Mutating an antibody Fv against a Cro/CI family transcriptional regulator

The target is a Cro/CI family transcriptional regulator from Betaproteobacteria: MVRSHLVELMRRHYLKATELARLANVNRSTVAALTRDRATRVDLSALERICTVLGCGLGDLLEIVPDEPRQNDNPPTARAT

The starting binder is this antibody Fv: VH: EVQLQQSGAELVRPGALVKLSCKASGFTLKNFPIHWVKQRPEQGLEWIGWINAEFDIIIYDPRFRGKASITADTSSNTAYLQLSSLTSEDAAVYYCATNSTFSARALGYWGQGTTLTVSA VL: DIQMTQSPSSLFASLGGKVTITCKASQDFSHKFAWFQHKPGKGPRLLIHYGHKLQPGIPSRFSGSGSGRDYSFSISNLEPEDIATYYCLQASFRGTFGGGTKLEIK

Predicted complex (target, then binder):
């Protein structure tokens, strides 16, 4: 899964989501989606503007991490191989 | 070749307003942000703010809000620093600077500086 | 807000010697540090960026290291041309210079 570090980056800079959206000229909903790790689609221009304000690289903002096990997931029953 | 040419020395009265310029050559302001820096002998270097003209992003140090206004004109490839309500504390050398990447903000290229004098 | 503590404020050293200057940030900025030389009548000159990366054309007797909140800068084999004031800069969405270190050589 892709994890966003936007909450941590905003905290380090004492930067509220509304101020970040205003400075970067991006929709507040885009910033909100990134703070929740629920974004499935993000405009590349919005990512560039956010990184420009924060002074970071895209890899500082987004990270590929292992998927979390779902609460109701059971190990699959082994099939004869 | 990257060059930043700043406007000439200014002598102004207290309470006045001044606009300093920084003309870029060898690159376009759309590609590289411009930073402004204040230098006084006893206080050293102070970062004022920067402008990214591609996205119209302008960021100030809180100490310069209300004092400084940073703008850019991409058609003339020139950045500006406006200082208002001038006092003797504003007398300084002002530099513009840039870098080759906006994520590094290393300030590798500097203008020659503009001396601002505030006379009684 | 972010604060930078640069130490010492002044240094007195001998030709051929070595000096070390430190900068400490109030918060962790990782590798967002640069070091500058400033001489009277000239603009500042970038020496080191990313805390350790030497700029092209800068002699290897200049070096930088550190991480997190703590960064150091050293000049070895001191030469007369090294008489200057040195500044650190951290750069996040804003920049902050250290207070400077005036180097004098006897």
């Amino acid at each position: 899964m892709v994890r966003s570090h936007l909450v941590e980056l905003m905290r380090r800079h004492y930067l509220k989501a509304t101020e970040l959206a205003r400075l970067a000229n991006v929709n507040r909903s885009t910033v909100a989606a990134l703070t929740r790790d629920r974004a499935t689609r993000v405009d590349l221009s919005a990512l560039e503007r956010i990184c420009t304000v924060l002074g970071c690289g895209l890899g500082d903002l987004l990270e590929i991490v292992p998927d979390e096990p779902r609460q109701n997931d059971n190990p699959p029953t082994a099939r004869a191989t | 070749e990257v060059q930043l040419q700043q406007s000439g020395a200014e002598l102004v009265r207290p309470g006045a307003l001044v606009k300093l310029s920084c003309k870029a050559s060898g690159f376009t302001l759309k590609n590289f942000p411009i930073h402004w820096v204040k230098q006084r002998p006893e206080q050293g270097l102070e970062w004022i703010g920067w402008i990214n003209a591609e996205f119209d992003i302008i960021i100030y140090d809180p100490r310069f809000r209300g004092k400084a206004s940073i703008t850019a004109d991409t058609s003339s490839n020139t950045a500006y620093l406006q200082l208002s309500s001038l006092t003797s504390e504003d007398a300084a050398v002002y530099y513009c600077a840039t870098n080759s990447t906006f994520s590094a903000r290393a300030l590798g290229y500097w203008g020659q500086g503009t001396t601002l004098t505030v006379s009684a | 807000d972010i604060q930078m503590t640069q130490s010492p404020s002044s240094l007195f050293a001998s030709l051929g010697g070595k000096v070390t200057i430190t900068c400490k940030a109030s918060q962790d900025f990782s590798h967002k540090f640069a070091w500058f030389q400033h001489k009277p009548g000239k603009g500042p000159r970038l020496l080191i960026h990313y805390g350790h990366k030497l700029q092209p054309g800068i002699p290897s007797r200049f070096s930088g290291s550190g991480s997190g909140r703590d960064y150091s800068f050293s000049i070895s084999n001191l030469e007369p041309e090294d008489i200057a004031t040195y500044y650190c800069l951290q750069a996040s969405f804003r920049g902050t210079f250290g207070g400077g270190t005036k180097l004098e050589i006897k």

The site is mostly helical. One part runs from target R12 to L23 and includes the loop residues Y14 and L15, while the other runs from target E48 to C56. In the starting design, heavy W50, N52, I57 and I59 of CDR-H2 gather around target T52 and V53, heavy F55 lies against target E48 and R49, and heavy R105 hydrogen bonds to the backbone of target T52. Light Q27 hydrogen bonds to target Y14, and light F93 rests on target H13, L15 and V53.

Numbering is sequential along each chain, not by an antibody scheme. All structures and effects here come from computational prediction, not measurement.

Trial 1, heavy I57D + light F93R, ranks far lower than the start. Both mutations put a charge where a hydrophobic side chain meets target V53 and its neighbors. Burying those charges is probably costly, but the variant has no reliable pose to inspect.

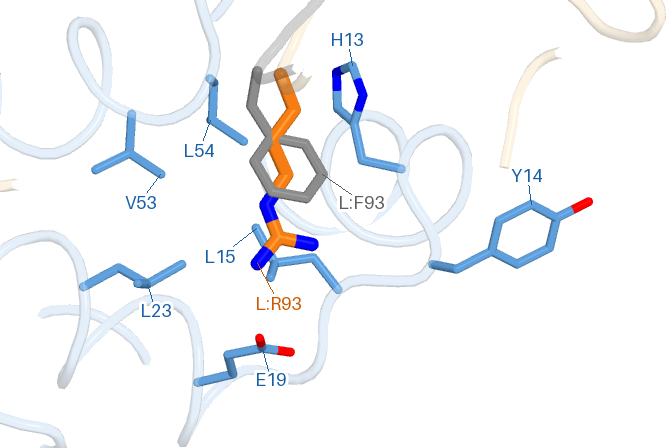
Light F93R overlaid on the earlier pose near target H13, L15 and V53, with the old side chain gray, the new one orange and the target blue. Only one of the repeated predictions is pictured each time, with dashes for its possible hydrogen bonds; the text counts only contacts that most of the models share.

Trial 2, heavy I59S + light S92R, is strongly disfavored by the calculation. Heavy I59 contacts target V53, while light S92 only grazes target H13, L54 and G55. The new complex is too uncertain to interpret, so lost hydrophobic contact and a poorly accommodated arginine are only guesses.

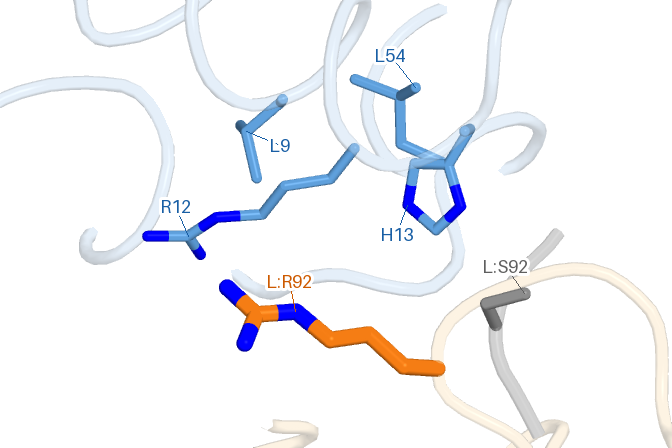
Light S92R overlaid on the earlier pose near target R12, H13 and L54.

Trial 3, heavy S103R + heavy R105K, ranks higher and becomes the best design so far. The contacts of these CDR-H3 residues do not explain why: heavy 103 has no consistent partner before or after, and the lysine gives up the backbone hydrogen bond, merely brushing target T52 and G55. The benefit may be indirect, since heavy F55 now reaches target T52 and framework residue heavy R65 forms a salt bridge with target E19.

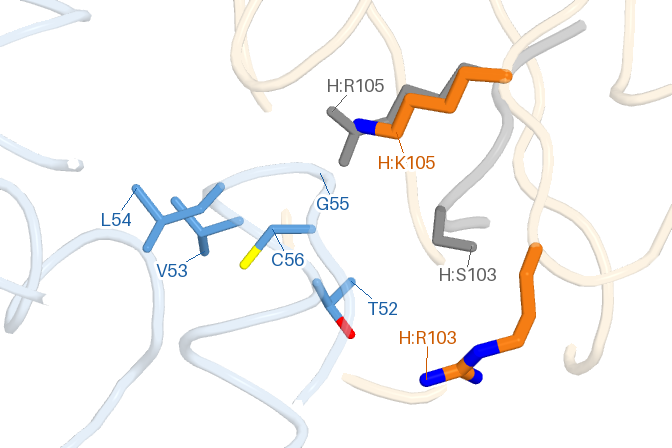
Heavy S103R and R105K with target T52, V53 and G55.

In trial 4, heavy P33Y + light F93V, the predicted effect is positive and both mutations are kept. In CDR-H1, the proline makes no lasting contact, whereas tyrosine lies against target T52 and hydrogen bonds to its backbone. The valine in CDR-L3 keeps target H13, L15 and V53, but drops the contacts that light F93 by now has with target L23 and L54. Elsewhere, heavy K105 gains a hydrogen bond to the backbone of target V53, and heavy W50 and I57 add packing, while the heavy R65 salt bridge and light Q27 hydrogen bond disappear. A closer fit around target T52 and V53 plausibly outweighs the losses.

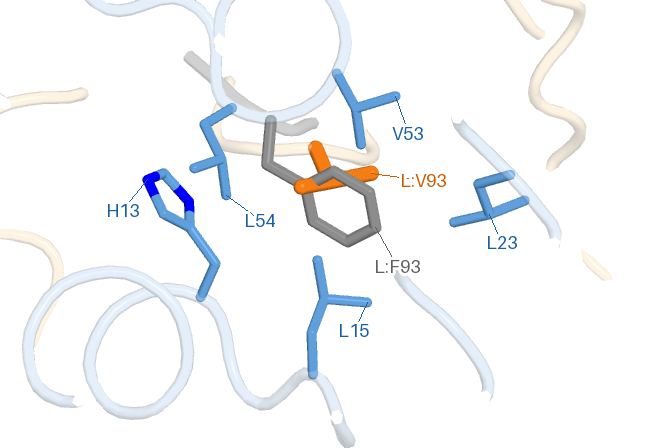
Light F93V among target H13, L15, L23, V53 and L54.

Trial 5, heavy N52Y + light S92L, is favored and carried forward. Heavy 52 touches target T52 with either side chain. Leucine extends the reach of light 92 from target H13 to Y14 as well, offering nonpolar surface to both rings. That is the visible gain, though either mutation could be responsible.

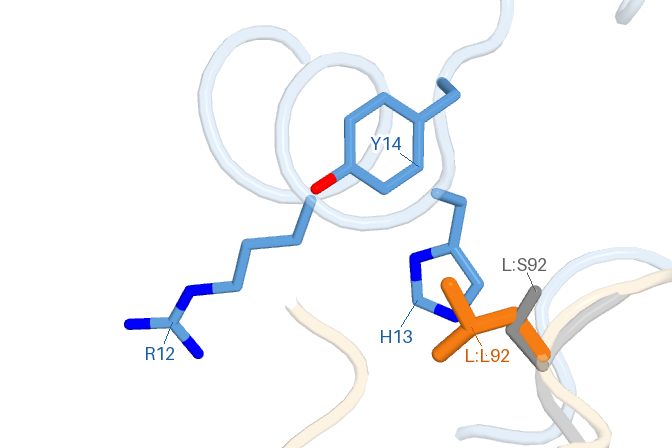
Light S92L beside target R12, H13 and Y14.

Trial 6, heavy F55Y + heavy K105H, ranks lower. Tyrosine keeps the packing against target E48 and R49 and adds a hydrogen bond to the glutamate. Histidine, however, loses the lysine's bond to the backbone of target V53 and only skims target G55. The new bond apparently does not make up for the old one.

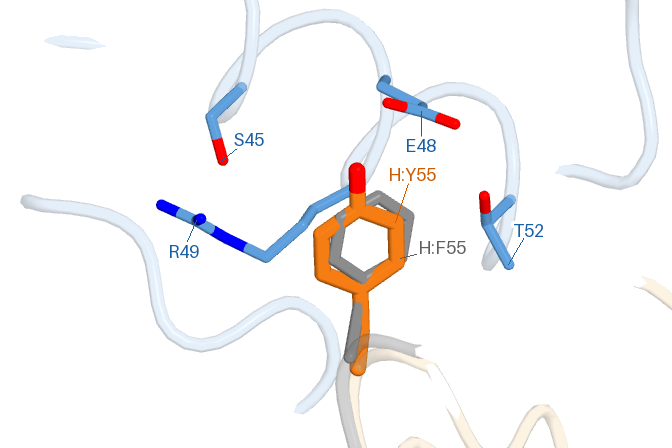
Heavy F55Y beside target E48, R49 and T52.

For trial 7, heavy F55W + light R94M, the predicted effect is strongly negative. Tryptophan adds contact with target S45 and a hydrogen bond to target E48. Methionine leaves the interface, removing both a salt bridge with target E19 and a possible repulsion from target R22. The lost salt bridge or the bulk of the indole could be the cost.

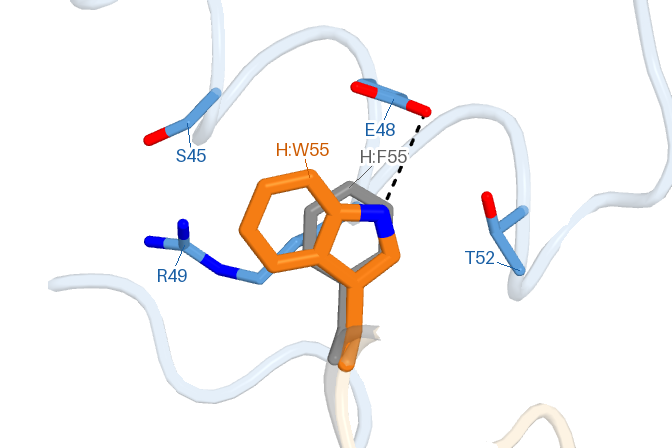
Heavy F55W with target S45, E48 and R49.

Trial 8, heavy R103Q + light D28G, is disfavored. In the best design so far, heavy R103 has settled against target T52 and hydrogen bonds to it, while glutamine contacts target C56 instead. Light D28 has a backbone hydrogen bond with target Y14 that vanishes with glycine, perhaps because CDR-L1 becomes more flexible. Each part of the site thus loses a bond.

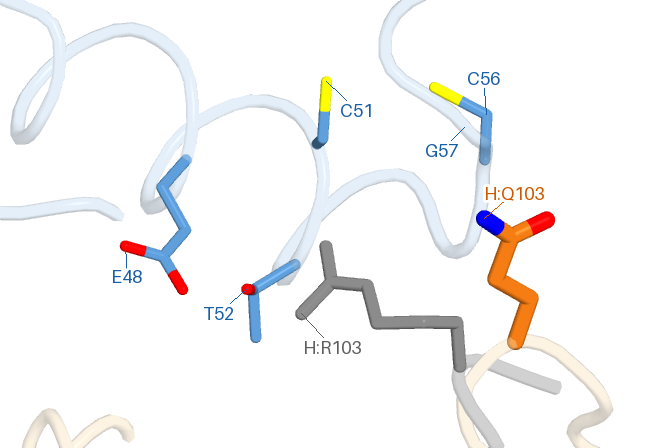
Heavy R103Q near target T52 and C56.

Trial 9, heavy Y52W + light R94K, ranks much lower. Both mutations look conservative, yet no dependable pose emerges. The larger ring may fit poorly against target T52, or lysine may fail to reproduce the arginine's salt bridge with target E19.

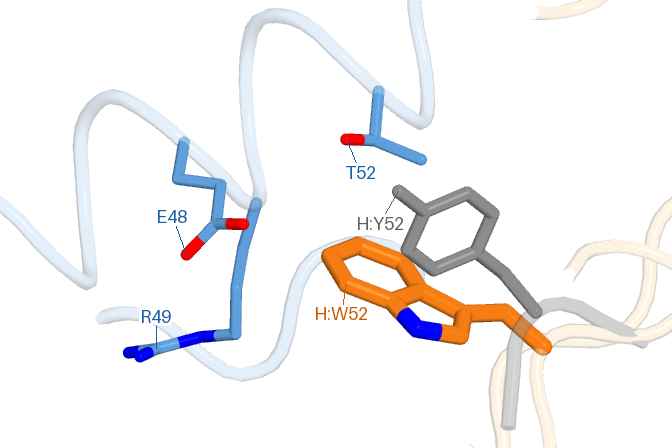
Heavy Y52W near target E48, R49 and T52.

Trial 10, heavy F55L + heavy N99S, has a positive predicted effect and gives the new best design so far. Leucine keeps the contacts with target E48 and R49, adds target T52, and gains a backbone hydrogen bond with target R49. A smaller hydrophobe may let the loop sit closer. Heavy 99 has no persistent target contact in either form, although it could influence the shape of CDR-H3.

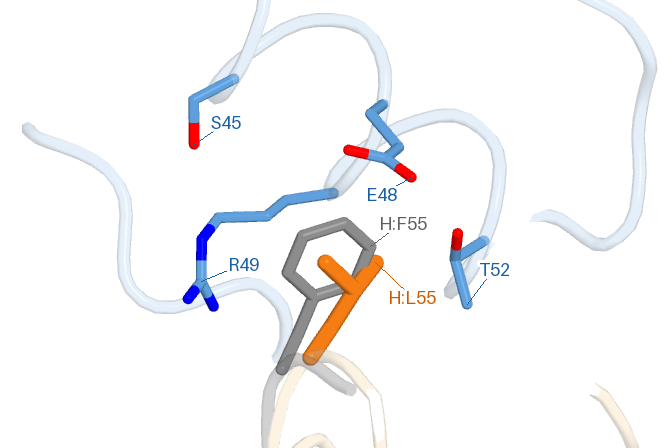
Heavy F55L with target E48, R49 and T52.

Trial 11, heavy L55K + heavy K105Q, is heavily disfavored. The new lysine forms a salt bridge with target E48 but leaves target T52, and glutamine loses the bond to the backbone of target V53. The pose shifts, separating heavy R103 from target T52 and light F29 from target Y14. One attractive charge pair seems a poor trade for all that.

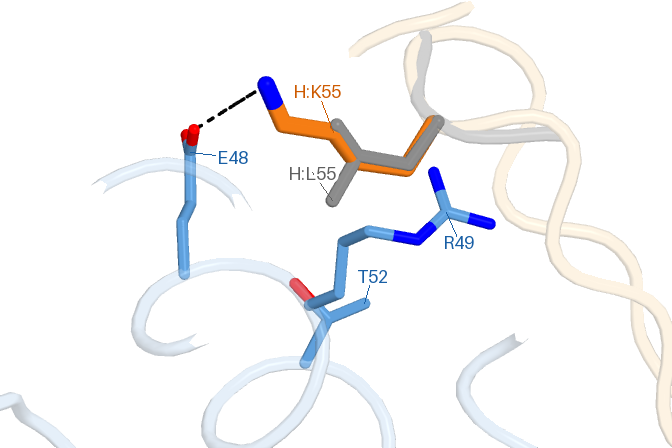
Heavy L55K beside target E48, R49 and T52.

With heavy K105D + light F29W, trial 12 ranks lower. Aspartate cannot donate the hydrogen bond that lysine gives to the backbone of target V53, and tryptophan lies on target R12 where phenylalanine lay on target Y14. Heavy R103 also lets go of target T52. New contacts from light I2 and V93 appear insufficient to compensate.

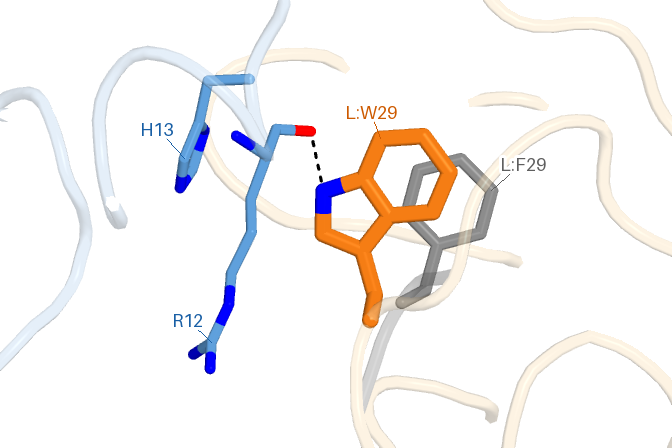
Light F29W near target R12 and H13, with the old binder overlaid on the new pose.

Trial 13, heavy Y33L + heavy I57W, has a large negative predicted effect. Leucine lacks the hydroxyl for bonding to the backbone of target T52, and tryptophan may be too large for the isoleucine's place against target R49, T52 and V53. Both ideas rest on the old contacts, since the variant cannot be placed with confidence.

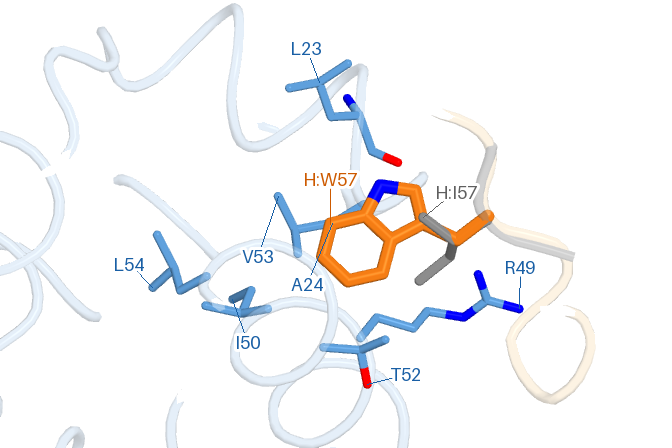
Heavy I57W overlaid on the earlier pose near target R49, T52 and V53.

Trial 14, heavy Y33A + heavy I59F, ranks far lower. Heavy 59, which by now contacts target L23, keeps that partner as phenylalanine. Alanine loses the tyrosine's packing and hydrogen bond at target T52, while heavy R103 detaches from the same residue and heavy W50 from target V53. This suggests that heavy Y33 supports a cluster of contacts, though its effect is not isolated.

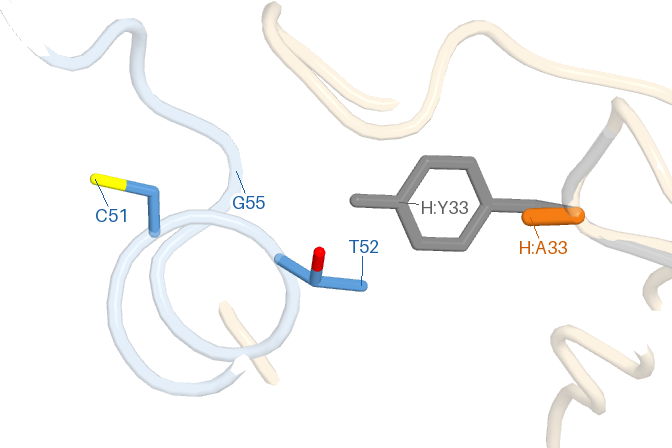
Heavy Y33A with target C51, T52 and G55.

Trial 15 combines heavy I57E + light D28V, and the calculation strongly disfavors it. Glutamate might be expected to pair with target R49, but it also replaces a hydrophobic contact with target T52 and V53. Valine could disturb the backbone bond with target Y14. No trustworthy pose is available to check either idea.

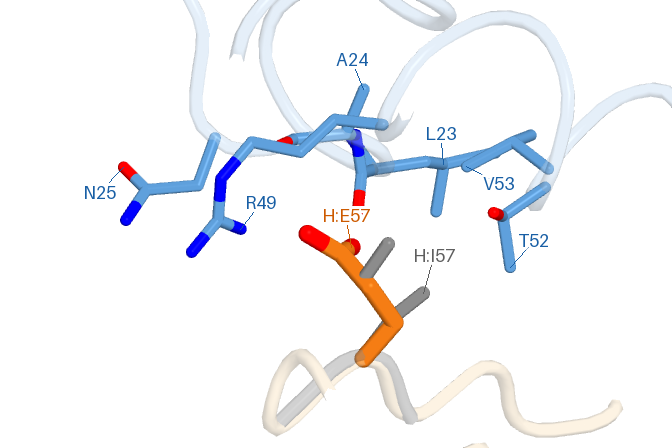
Heavy I57E overlaid on the earlier pose near target R49, T52 and V53.

In trial 16, heavy I57N + light D28E, the predicted effect is sharply negative. The pose is again unresolved, even though light 28 keeps its charge and heavy 57 stays neutral. Together with the other replacements of heavy I57, this suggests a need for a medium-sized aliphatic side chain there.

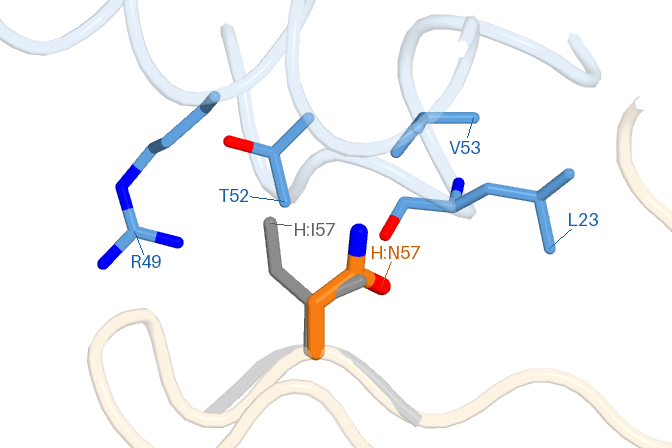
Heavy I57N overlaid on the earlier pose near target L23, R49, T52 and V53.

Trial 17, heavy Y52L + light F29Y, ranks far below the best design so far. Leucine still touches target T52. The new tyrosine leaves target Y14 to hydrogen bond with the backbones of target R12 and H13, and light L92 loses target Y14 too. Heavy R103 trades its packing against target T52 for a salt bridge with target E48. Added polar contacts again seem unable to replace lost packing.

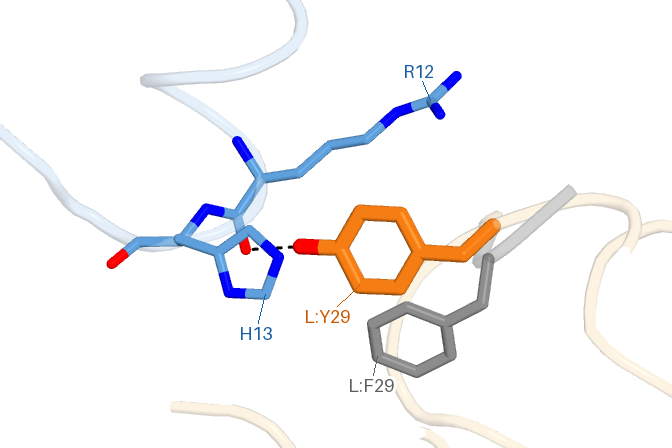
Light F29Y near target R12 and H13, with the old binder overlaid on the new pose.

Trial 18, heavy Y52R + light K32N, is disfavored. Asparagine removes a positive charge near target R12, which in principle should help, and arginine still contacts target T52. But although heavy W50 gains that threonine, heavy R103 loses it, and heavy L55 loses its packing against target R49. The added charge may unsettle the neighboring loops.

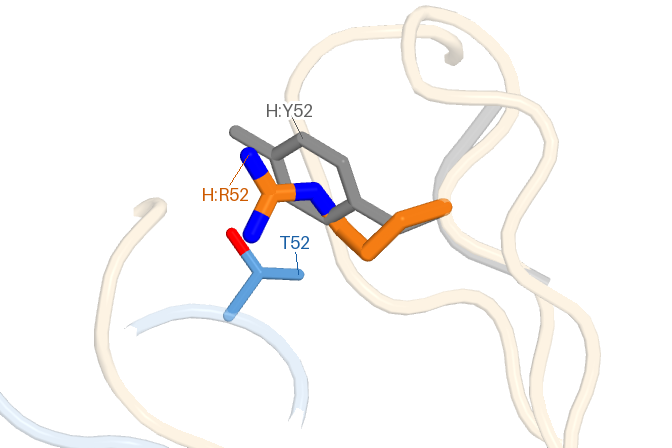
Heavy Y52R beside target T52.

The best design overall is the one from trial 10. It carries heavy P33Y + N52Y + F55L + N99S + S103R + R105K and light S92L + F93V, ranks far higher than the start, and has a confidently predicted interface.

Its sequence is: VH: EVQLQQSGAELVRPGALVKLSCKASGFTLKNFYIHWVKQRPEQGLEWIGWIYAELDIIIYDPRFRGKASITADTSSNTAYLQLSSLTSEDAAVYYCATSSTFRAKALGYWGQGTTLTVSA VL: DIQMTQSPSSLFASLGGKVTITCKASQDFSHKFAWFQHKPGKGPRLLIHYGHKLQPGIPSRFSGSGSGRDYSFSISNLEPEDIATYYCLQALVRGTFGGGTKLEIK

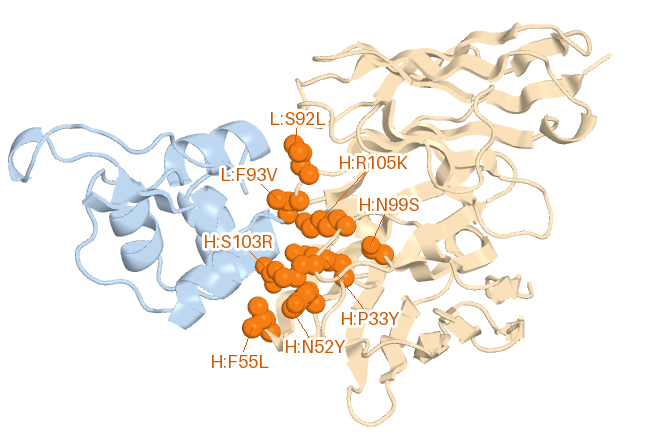
The final complex, with the target pale blue, the binder pale orange and the side chains that differ from the start as orange spheres.

Because the mutations come in pairs, preferences at single positions are inferences. Above all, the predictions favor a binder that surrounds target T52 and V53 with packing and supplies hydrogen bond donors to their backbone. That means tyrosine at heavy 33 and 52, tryptophan at heavy 50, aliphatic side chains at heavy 55 and 57, arginine at heavy 103 and lysine at heavy 105. On the other part of the site, they favor nonpolar cover for target H13, Y14 and L15 from light F29, L92 and V93, with light D28 keeping its backbone bond to target Y14 and light R94 paired with target E19.

The predictions disfavor designs with polar, charged or very bulky residues at heavy 57, and those that give up the hydrogen bonds of heavy Y33, R103 or K105, pull light 29 off target Y14, or replace light R94. Every variant that gains a hydrogen bond or salt bridge to target E48 also loses contacts elsewhere and ranks lower, so preserving the fit around target T52, V53 and Y14 appears to matter more for predicted binding than reaching for that charge.